# Fitting a helical minibinder to a bacterial epimerase/dehydratase

The target, a bacterial NAD-dependent epimerase/dehydratase domain-containing protein, presents aromatic and aliphatic side chains beside polar, charged loops. A binder must cover the oily surface without stranding polar groups away from water. All structures and outcomes here are computed, with no affinity measurements behind them.

Target: MALHTLIGANGTIANALIPVLQANQQTIRLVSRKPKAVAGAETAAASALNRDELIQAVAGSDVVYLLIGIEYNADVWQRDWPVIMQNTIAACQATNAKLIFFDDVYMYGRVNGPITEETPYRPSSRKGKVRAEVATMLQQAMQAGRVQALIARAVDFYGPGVTDNSAPGIYVFSNLKKGNRAQWPINANVPRSFNYTPDAAEALYLLATRGEAVGQIWHLPTPQPALTGREFVQLSARAMNTSNKLFVLPKWVLKVIGWFNPFMKEAYEMNYQDEFAFQFDSSKFERAFNYTPTSYEEGIRATAAWFQQR

Starting binder: SLEELLEMLEMVETFLDNVTKFQKHYLKESDDDDDTEEKLLKSKSYNAEAKLFLKAMLLFMLAQLEEEEEDQ

Predicted starting complex, target first:
């Protein structure tokens, strides 16, 4: 019976992780500025920007998951992410907790071929530079023995219950449910990896339970090969019993939208993930944990069934 | 063609409506309730301006193509 503390308890991966922890009889603490009540979980209100608040909120934890999302703005990330990481390290150090940093993949930038844990950081975006800085900060603390930690990286999610908070949910499933054409950004003819959310949540728990996972970067499980956008839409339309019609949003349209909408402007610098092949390799985790990722066909079918019930 | 332009504008409108829903979920994940309603209202206003600009630009482009057809 271990205490698992989730910093950033309101997001997609946190919601998927909670039932995994409950099914494994673990004690759960939810930490955010305004934590929501979950049956069987304790809560603590803290800002990750406040060192003493965070140390107090994390006290007594065996495992700490850093899952926080902050405003999608490069200036905010540059200002706040280094502070959040420093405070999280300090809090885990003070209570001798294992830290699991749930990370994105922005630090890698555009990569020709499969993206592995050995891929060098070559960010092509402002947010990617911040993620590289933050990951390096944690890696240095790990190497120095100041914290027992690991980094768990994922790409965009899809899956049951992942609706308006994921790209496939917005572009594909929500549109198909309404009888609209599916949409895809920029280039539907190149492969793009997605993480099935239930697999990612299971993998986070498995990483928490194995001591040899400490000190490493882990890509969370995705099946190979990655699908093109067109293939993803085709499987989704089949599973939804809808026509296989696709509208590809041109890059210049997204650019113009970004002139007016600051959120879309921030998203635009990440468009290399939509324009070029983006192949996320999780074979390290798969071999180490003897884990078979859910196939895209099976995952899409499950996601479609969920959307059709709603 | 006009039909292709109208379809593109419809798809952009649907896309922007979905983006607003995504932002709503993202703001809930960031646990910032004080600013959520204001940020969503601003986003809807920005999206309306983008839609108007795209419509005007595409109609201008269509008018130029029709003039070329009449010249030939």
């Amino acid at each position: 019976m271990a205490l698992h503390t989730l910093i950033g308890a309101n997001g997609t991966i946190a919601n998927a992780l909670i039932p995994v922890l409950q099914a494994n009889q673990q004690t759960i603490r939810l930490v955010s500025r305004k934590p929501k009540a979950v049956a069987g979980a304790e809560t603590a209100a803290a800002s990750a920007l406040n060192r003493d608040e965070l140390i107090q909120a994390v006290a007594g934890s065996d495992v700490v998951y850093l899952l926080i999302g902050i405003e999608y703005n490069a200036d905010v990330w540059q200002r706040d992410w280094p502070v959040i990481m420093q405070n999280t390290i300090a809090a885990c150090q003070a209570t001798n907790a294992k830290l699991i940093f749930f990370d994105d993949v922005y630090m890698y930038g555009r990569v020709n071929g499969p993206i592995t844990e050995e891929t060098p950081y070559r960010p092509s975006s402002r947010k990617g530079k911040v993620r590289a800085e933050v990951a390096t900060m944690l890696q240095q603390a790990m190497q120095a023995g100041r914290v027992q930690a690991l980094i768990a990286r994922a790409v965009d999610f899809y899956g049951p219950g992942v609706t308006d908070n994921s790209a496939p949910g917005i572009y594909v499933f929500s549109n198909l449910k309404k009888g609209n054409r599916a949409q895809w950004p920029i280039n539907a003819n190149v492969p793009r990896s997605f993480n099935y959310t239930p697999d990612a949540a299971e993998a986070l728990y498995l990483l928490a339970t194995r001591g040899e996972a400490v000190g490493q970067i882990w890509h969370l499980p995705t099946p190979q090969p990655a699908l093109t956008g067109r293939e993803f839409v085709q499987l989704s339309a089949r599973a939804m019993n809808t026509s296989n019609k696709l509208f590809v949003l041109p890059k210049w349209v997204l650019k113009v939208i970004g002139w007016f909408n600051p959120f879309m402007k921030e998203a635009y610098e990440m468009n290399y993930q939509d324009e070029f092949a983006f192949q996320f390799d999780s074979s390290k985790f798969e071999r180490a944990f003897n884990y078979t990722p859910t196939s895209y066909e099976e995952g899409i079918r499950a996601t479609a069934a969920w959307f059709q019930q709603r | 063609s006009l039909e292709e332009l109208l379809e593109m504008l419809e798809m952009v409108e649907t896309f922007l409506d979905n983006v607003t829903k995504f932002q709503k979920h993202y703001l809930k994940e960031s646990d910032d309730d004080d600013d959520t309603e204001e940020k969503l209202l601003k986003s809807k206003s920005y999206n309306a301006e983008a839609k108007l600009f795209l419509k005007a630009m595409l109609l201008f482009m269509l008018a130029q193509l029709e003039e070329e057809e009449e010249d030939q």

Each variant is made from, and compared with, the current lead, initially this 72-residue binder.

## Leu54Ala/Leu58Ile

Problem: What does Leu54Ala/Leu58Ile do in helix 2?

Solution: It ranks far worse. Both leucines lie against target Trp252, and Leu54 also meets Val256. The variant has no reliable pose, so lost hydrophobic coverage is only an inference.

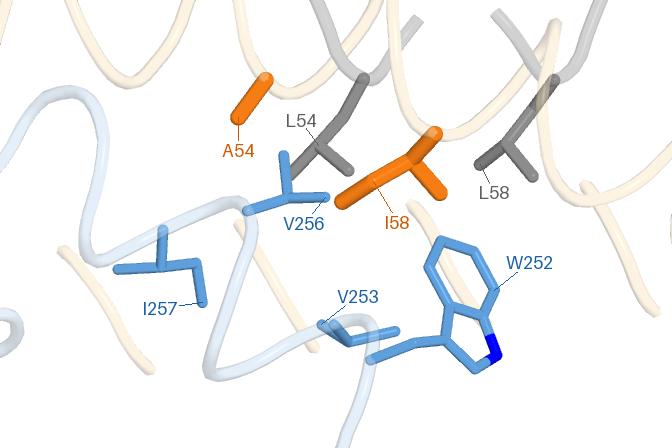
Leu54Ala/Leu58Ile near target Trp252 and Val256, with old side chains gray, new ones orange and target residues blue. Throughout, dashed lines are the polar contacts of just the one model drawn; some don't hold up in repeat predictions, and the text doesn't count them.

## Phe22Met/Phe60Glu

Problem: How does Phe22Met/Phe60Glu fare, with one substitution in each helix?

Solution: It is predicted to bind better and becomes the current lead. Met22 keeps target Ile170 and Phe263 but leaves Asp164, Asn165 and Ser166, a polar loop perhaps ill suited to a phenyl ring. Position 60 makes no lasting contact, though its contribution cannot be excluded.

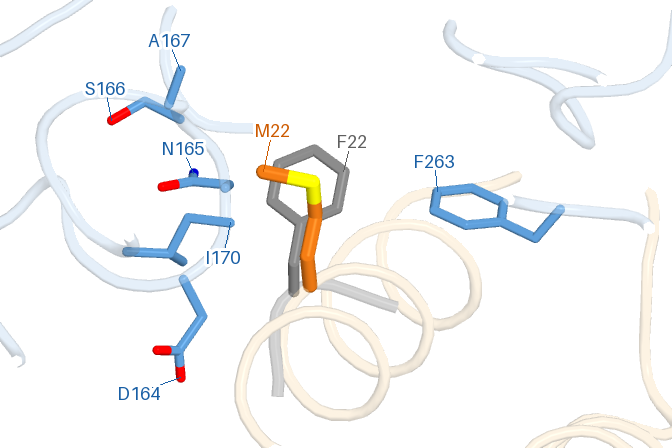
Phe22Met beside target Asp164, Asn165, Ile170 and Phe263.

## Met11Glu/Val19Ser

Problem: What follows from Met11Glu/Val19Ser in helix 1?

Solution: A predicted gain, and both substitutions are kept. Glu11 retains contact with target Phe247, adding a salt bridge to Arg181 and further hydrogen bonding to Gln183. Ser19 leaves target Phe263 but stays against Met264. The polar pairing plausibly helps, though neither substitution is isolated.

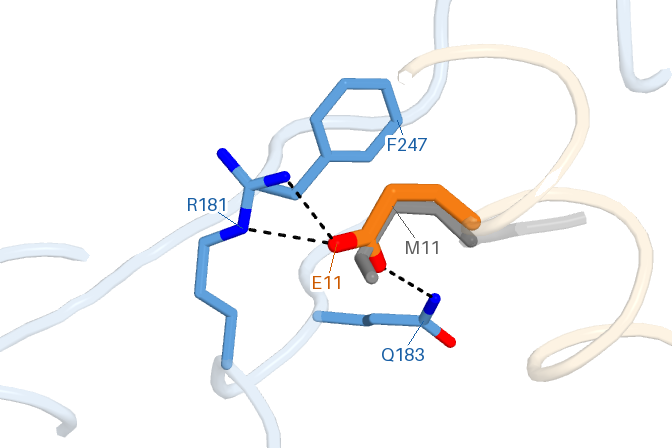
Met11Glu with target Arg181, Gln183 and Phe247.

## Glu7Ser/Glu11Leu/Glu29His/Leu58Ile

Problem: What is the effect of Glu7Ser/Glu11Leu/Glu29His/Leu58Ile?

Solution: The combination is expected to reduce affinity. Both salt bridges to target Arg181 disappear, and Ile58 only grazes Trp252. His29 gains a hydrogen bond to the backbone of target Asn10, apparently insufficient compensation.

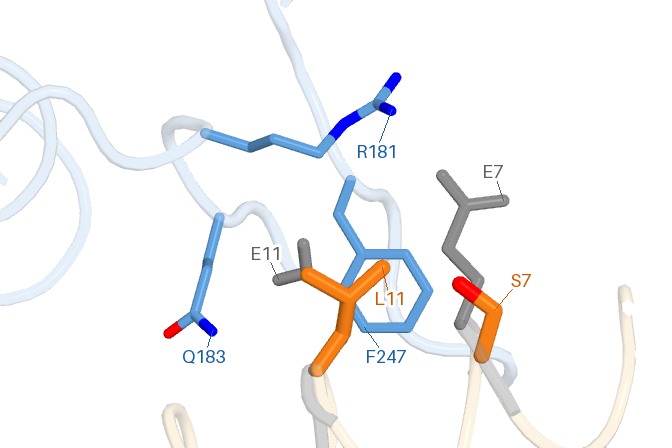
Glu7Ser and Glu11Leu near target Arg181, Gln183 and Phe247.

## Glu11Asn/Asp32Tyr

Problem: How does Glu11Asn/Asp32Tyr, in helix 1 and the loop, compare?

Solution: It ranks about level, and the current lead stays. Asn11 loses the salt bridge to target Arg181. Tyr32 gives up a hydrogen bond to target Glu71's backbone but removes an acid near Glu71 and Asp80. These effects may cancel, or each may be small.

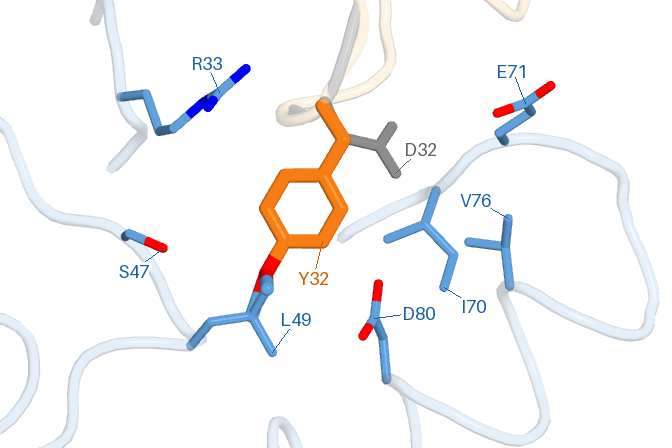
Asp32Tyr near target Arg33, Ile70, Glu71 and Asp80.

## Phe15Gly/Asp33Lys

Problem: What happens with Phe15Gly/Asp33Lys?

Solution: The predicted loss is large. Phe15 nestles among target Tyr171, Gln183, Leu249, Leu254, Ile257 and Met264, whereas glycine offers only a backbone hydrogen bond to Tyr171. Loop position 33 is peripheral in either form, so the emptied pocket, and glycine's poor helix propensity, are likelier causes.

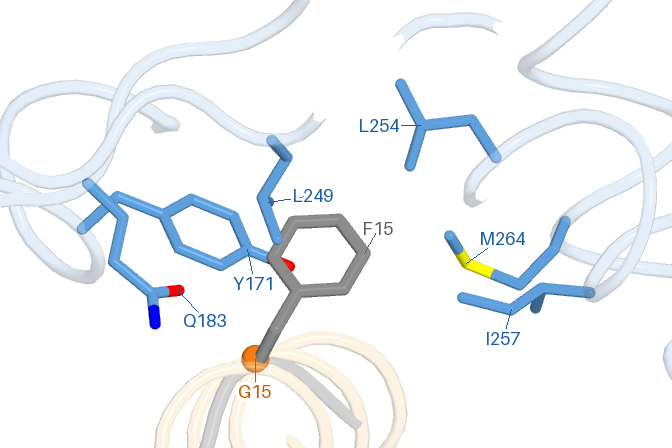
Phe15Gly among target Tyr171, Leu249, Leu254, Ile257 and Met264.

## Glu29Gln/Tyr46Asp

Problem: Where does Glu29Gln/Tyr46Asp rank?

Solution: It ranks better and becomes the current lead. At the end of helix 1, neutral Gln29 shifts from target Gly11 to Gly69. In helix 2, Asp46 keeps target Phe260 and Asn261 but loses Pro262. Binder Ser19 gains a hydrogen bond to target Tyr171, yet the contacts offer no clear explanation.

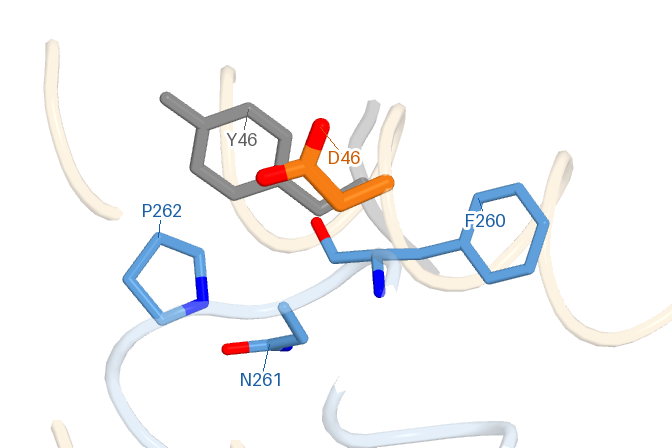
Tyr46Asp beside target Phe260, Asn261 and Pro262.

## Ala50Met/Leu54Thr

Problem: How does helix 2 respond to Ala50Met/Leu54Thr?

Solution: The variant is predicted to bind far worse. Smaller, polar Thr54 trades target Trp252, Val253 and Val256 for Ile257. Bulkier Met50 reaches target Asn261 as well as Phe260, while binder Asp46 loses both. Crowding and poorer hydrophobic coverage could each contribute.

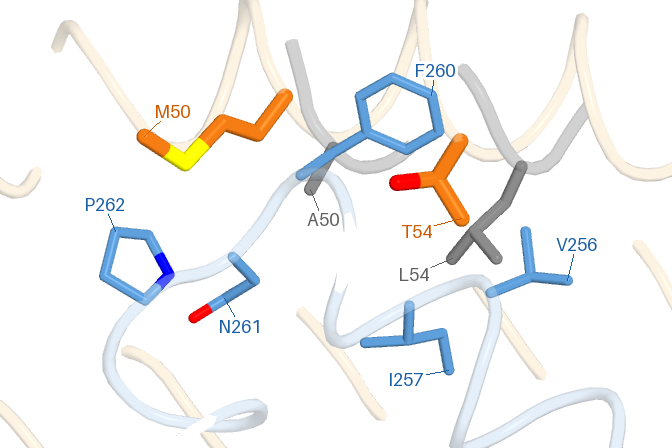
Ala50Met/Leu54Thr near target Val256, Ile257 and Phe260, with the old binder superimposed on the new pose.

## Asn47Tyr/Glu49Gln

Problem: What does Asn47Tyr/Glu49Gln bring to helix 2?

Solution: A large predicted loss. Asn47's hydrogen bond to target Asn261 gives way to a glancing tyrosine contact, and Gln49 slips off Phe260. Binder Leu54 also loses target Trp252, suggesting a disturbance along the helix.

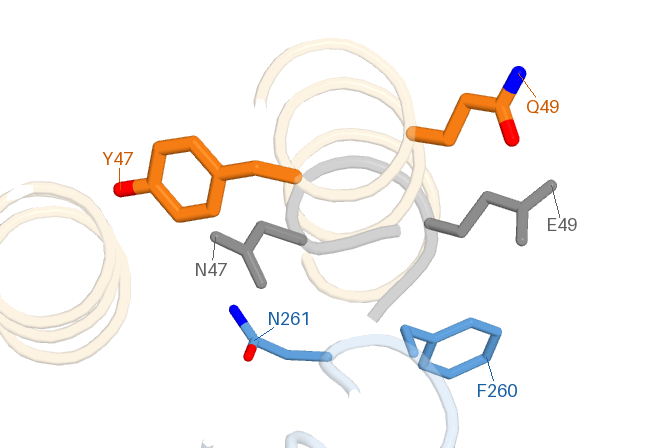
Asn47Tyr/Glu49Gln beside target Phe260 and Asn261.

## Thr14Ile/Asp31Glu

Problem: What comes of Thr14Ile/Asp31Glu?

Solution: Predicted binding is essentially unchanged, so neither is kept. Position 14 in helix 1 remains marginal. In the loop, the longer Glu31 adds hydrogen bonds to target Asn10, Ser32 and Lys34, perhaps merely replacing bonds to water.

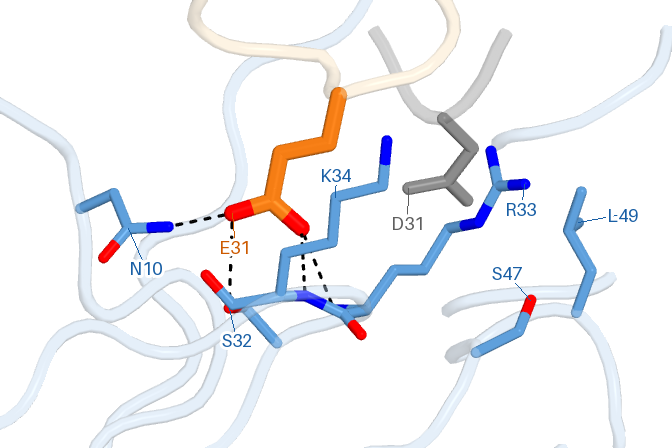
Asp31Glu with target Asn10, Ser32, Arg33 and Lys34.

## Glu11Tyr/Gln23Ile

Problem: How does Glu11Tyr/Gln23Ile fare in helix 1?

Solution: It is expected to reduce affinity sharply. Tyr11 replaces the salt bridge to target Arg181 with a hydrogen bond. Ile23 touches target Phe263 as glutamine does, but binder Ser19 and Lys21 lose target Met264 and Ile170, respectively. Either substitution could be responsible.

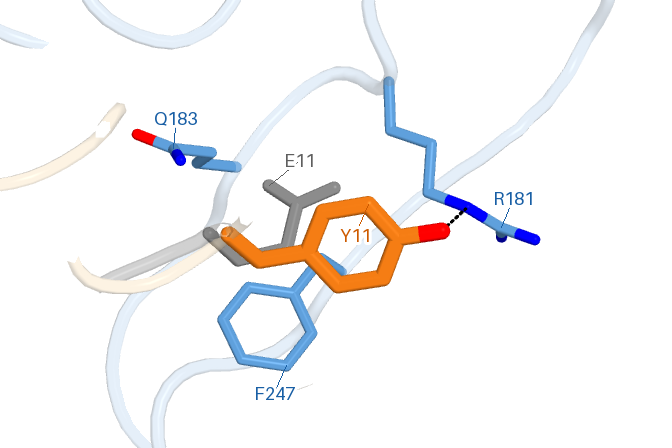
Glu11Tyr with target Arg181, Gln183 and Phe247.

## Leu16Phe/Lys21Glu

Problem: What does Leu16Phe/Lys21Glu do in helix 1?

Solution: It ranks far worse. Phe16 extends beyond target Ile257 to Phe260 and Asn261, apparently displacing binder Asp46 and Asn47, which lose their contacts there. Glu21 swaps one like-charged target neighbour, Lys178, for another, Asp164.

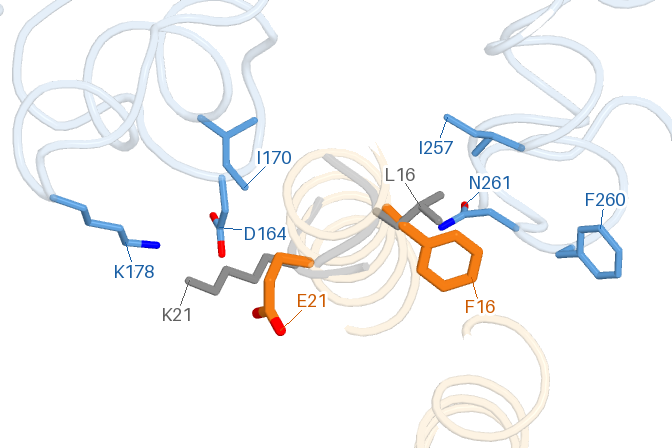
Leu16Phe/Lys21Glu near target Asp164, Lys178, Ile257, Phe260 and Asn261.

## Glu11Ala/Gln23Ile

Problem: What is the outcome of Glu11Ala/Gln23Ile?

Solution: Predicted binding is far worse. Ala11 loses target Arg181, while Ile23 still meets Phe263. Since Asn11 also loses Arg181 without an overall penalty, suspicion falls on Gln23Ile, shared with the Tyr11 variant. Its β-branch may strain the helix, but it is never tested alone.

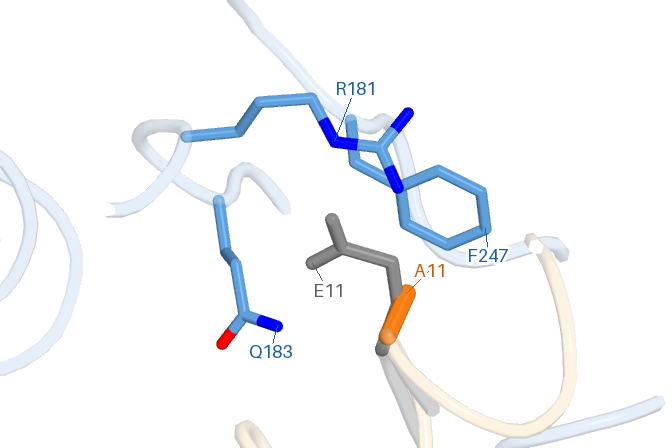
Glu11Ala near target Arg181, Gln183 and Phe247.

## Glu11Gln/Tyr26Met

Problem: How does Glu11Gln/Tyr26Met compare in helix 1?

Solution: The ranking is about the same, and the current lead stands. Gln11 preserves hydrogen bonding to target Gln183 without the salt bridge, and Met26 covers target Tyr72 and Phe263 as tyrosine does. Neither the charge nor the ring appears essential.

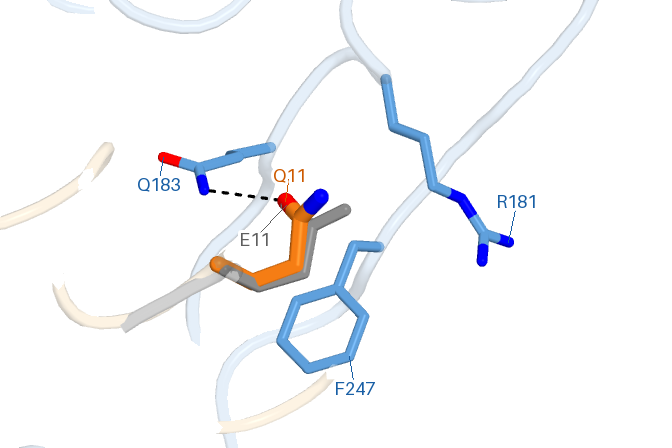
Glu11Gln with target Arg181, Gln183 and Phe247.

## Phe53Tyr/Leu54Ala

Problem: What follows from Phe53Tyr/Leu54Ala in helix 2?

Solution: A large predicted loss results. Tyr53 keeps target Phe260 but loses Val256 and Trp259, and Ala54 makes no lasting contact. Every variant shrinking position 54 ranks far worse, suggesting that bulk matters there, although each carries another substitution.

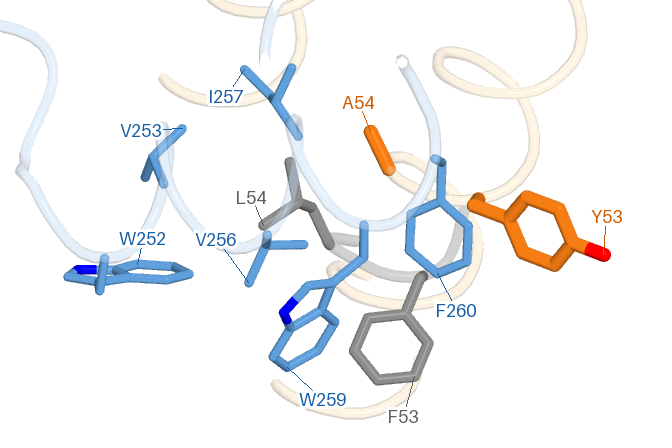
Phe53Tyr/Leu54Ala near target Trp252, Val256, Trp259 and Phe260.

## His25Ser/Lys51Tyr/Leu54Ile/Met57Ile

Problem: Where does His25Ser/Lys51Tyr/Leu54Ile/Met57Ile rank?

Solution: It is expected to enhance affinity and becomes the current lead. In helix 2, Ile54 covers target Trp252, Val256 and Ile257, and Ile57 settles against Trp252, which methionine only brushes. Ser25 in helix 1 keeps target Asp164 and Asn165, while Tyr51 makes no lasting contact. Closer hydrophobic packing is a plausible cause, but the credit cannot be divided.

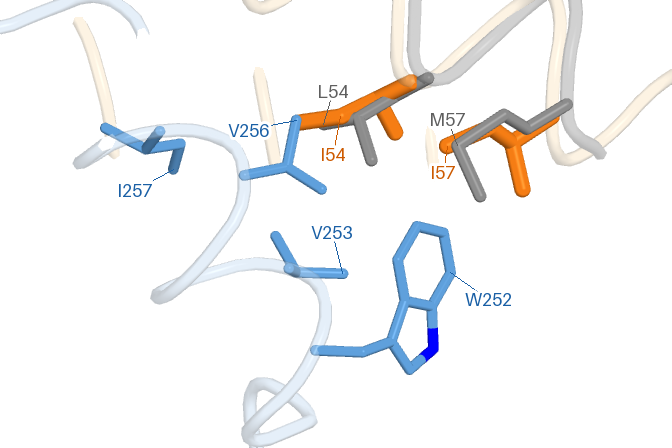
Leu54Ile and Met57Ile with target Trp252, Val253, Val256 and Ile257.

## What this target wants

The best design combines Met11Glu/Val19Ser/Phe22Met/His25Ser/Glu29Gln/Tyr46Asp/Lys51Tyr/Leu54Ile/Met57Ile/Phe60Glu. It ranks far better than the start, with a confidently predicted interface.

Final binder: SLEELLEMLEEVETFLDNSTKMQKSYLKQSDDDDDTEEKLLKSKSDNAEAYLFIKAILLEMLAQLEEEEEDQ

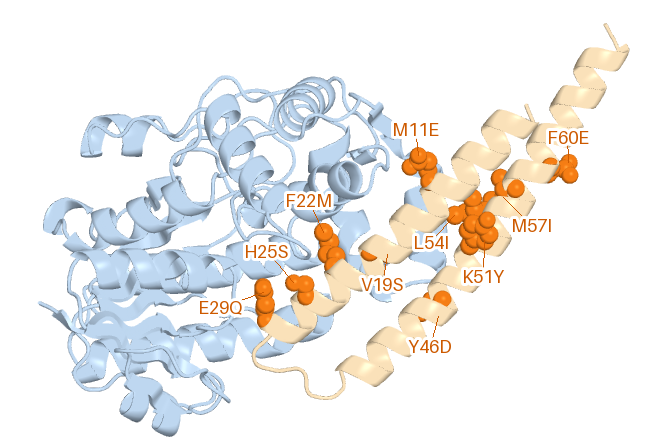
The final complex, with the target pale blue, the binder pale orange and substituted side chains as orange spheres.

Although the substitutions come in groups, the predictions favor a hydrophobic core. Binder Phe15 fills the pocket around target Tyr171 and Leu254. Binder Phe53 and large aliphatic residues at 54, 57 and 58 cover the target helix from Trp252 to Phe260.

Around that core, they favor binder Glu7 near target Arg181, a polar Glu, Gln or Asn at binder position 11, and binder Asn47 bonded to target Asn261. The best design also places flexible Met22 and small Ser25 against the target's polar Asp164–Asn165 loop.

They disfavor variants that shrink binder positions 15 or 54, put isoleucine at 23 or 58, or add bulk at 16, 47 or 50. Extra hydrogen bonds from the binder's loop bring no evident predicted gain.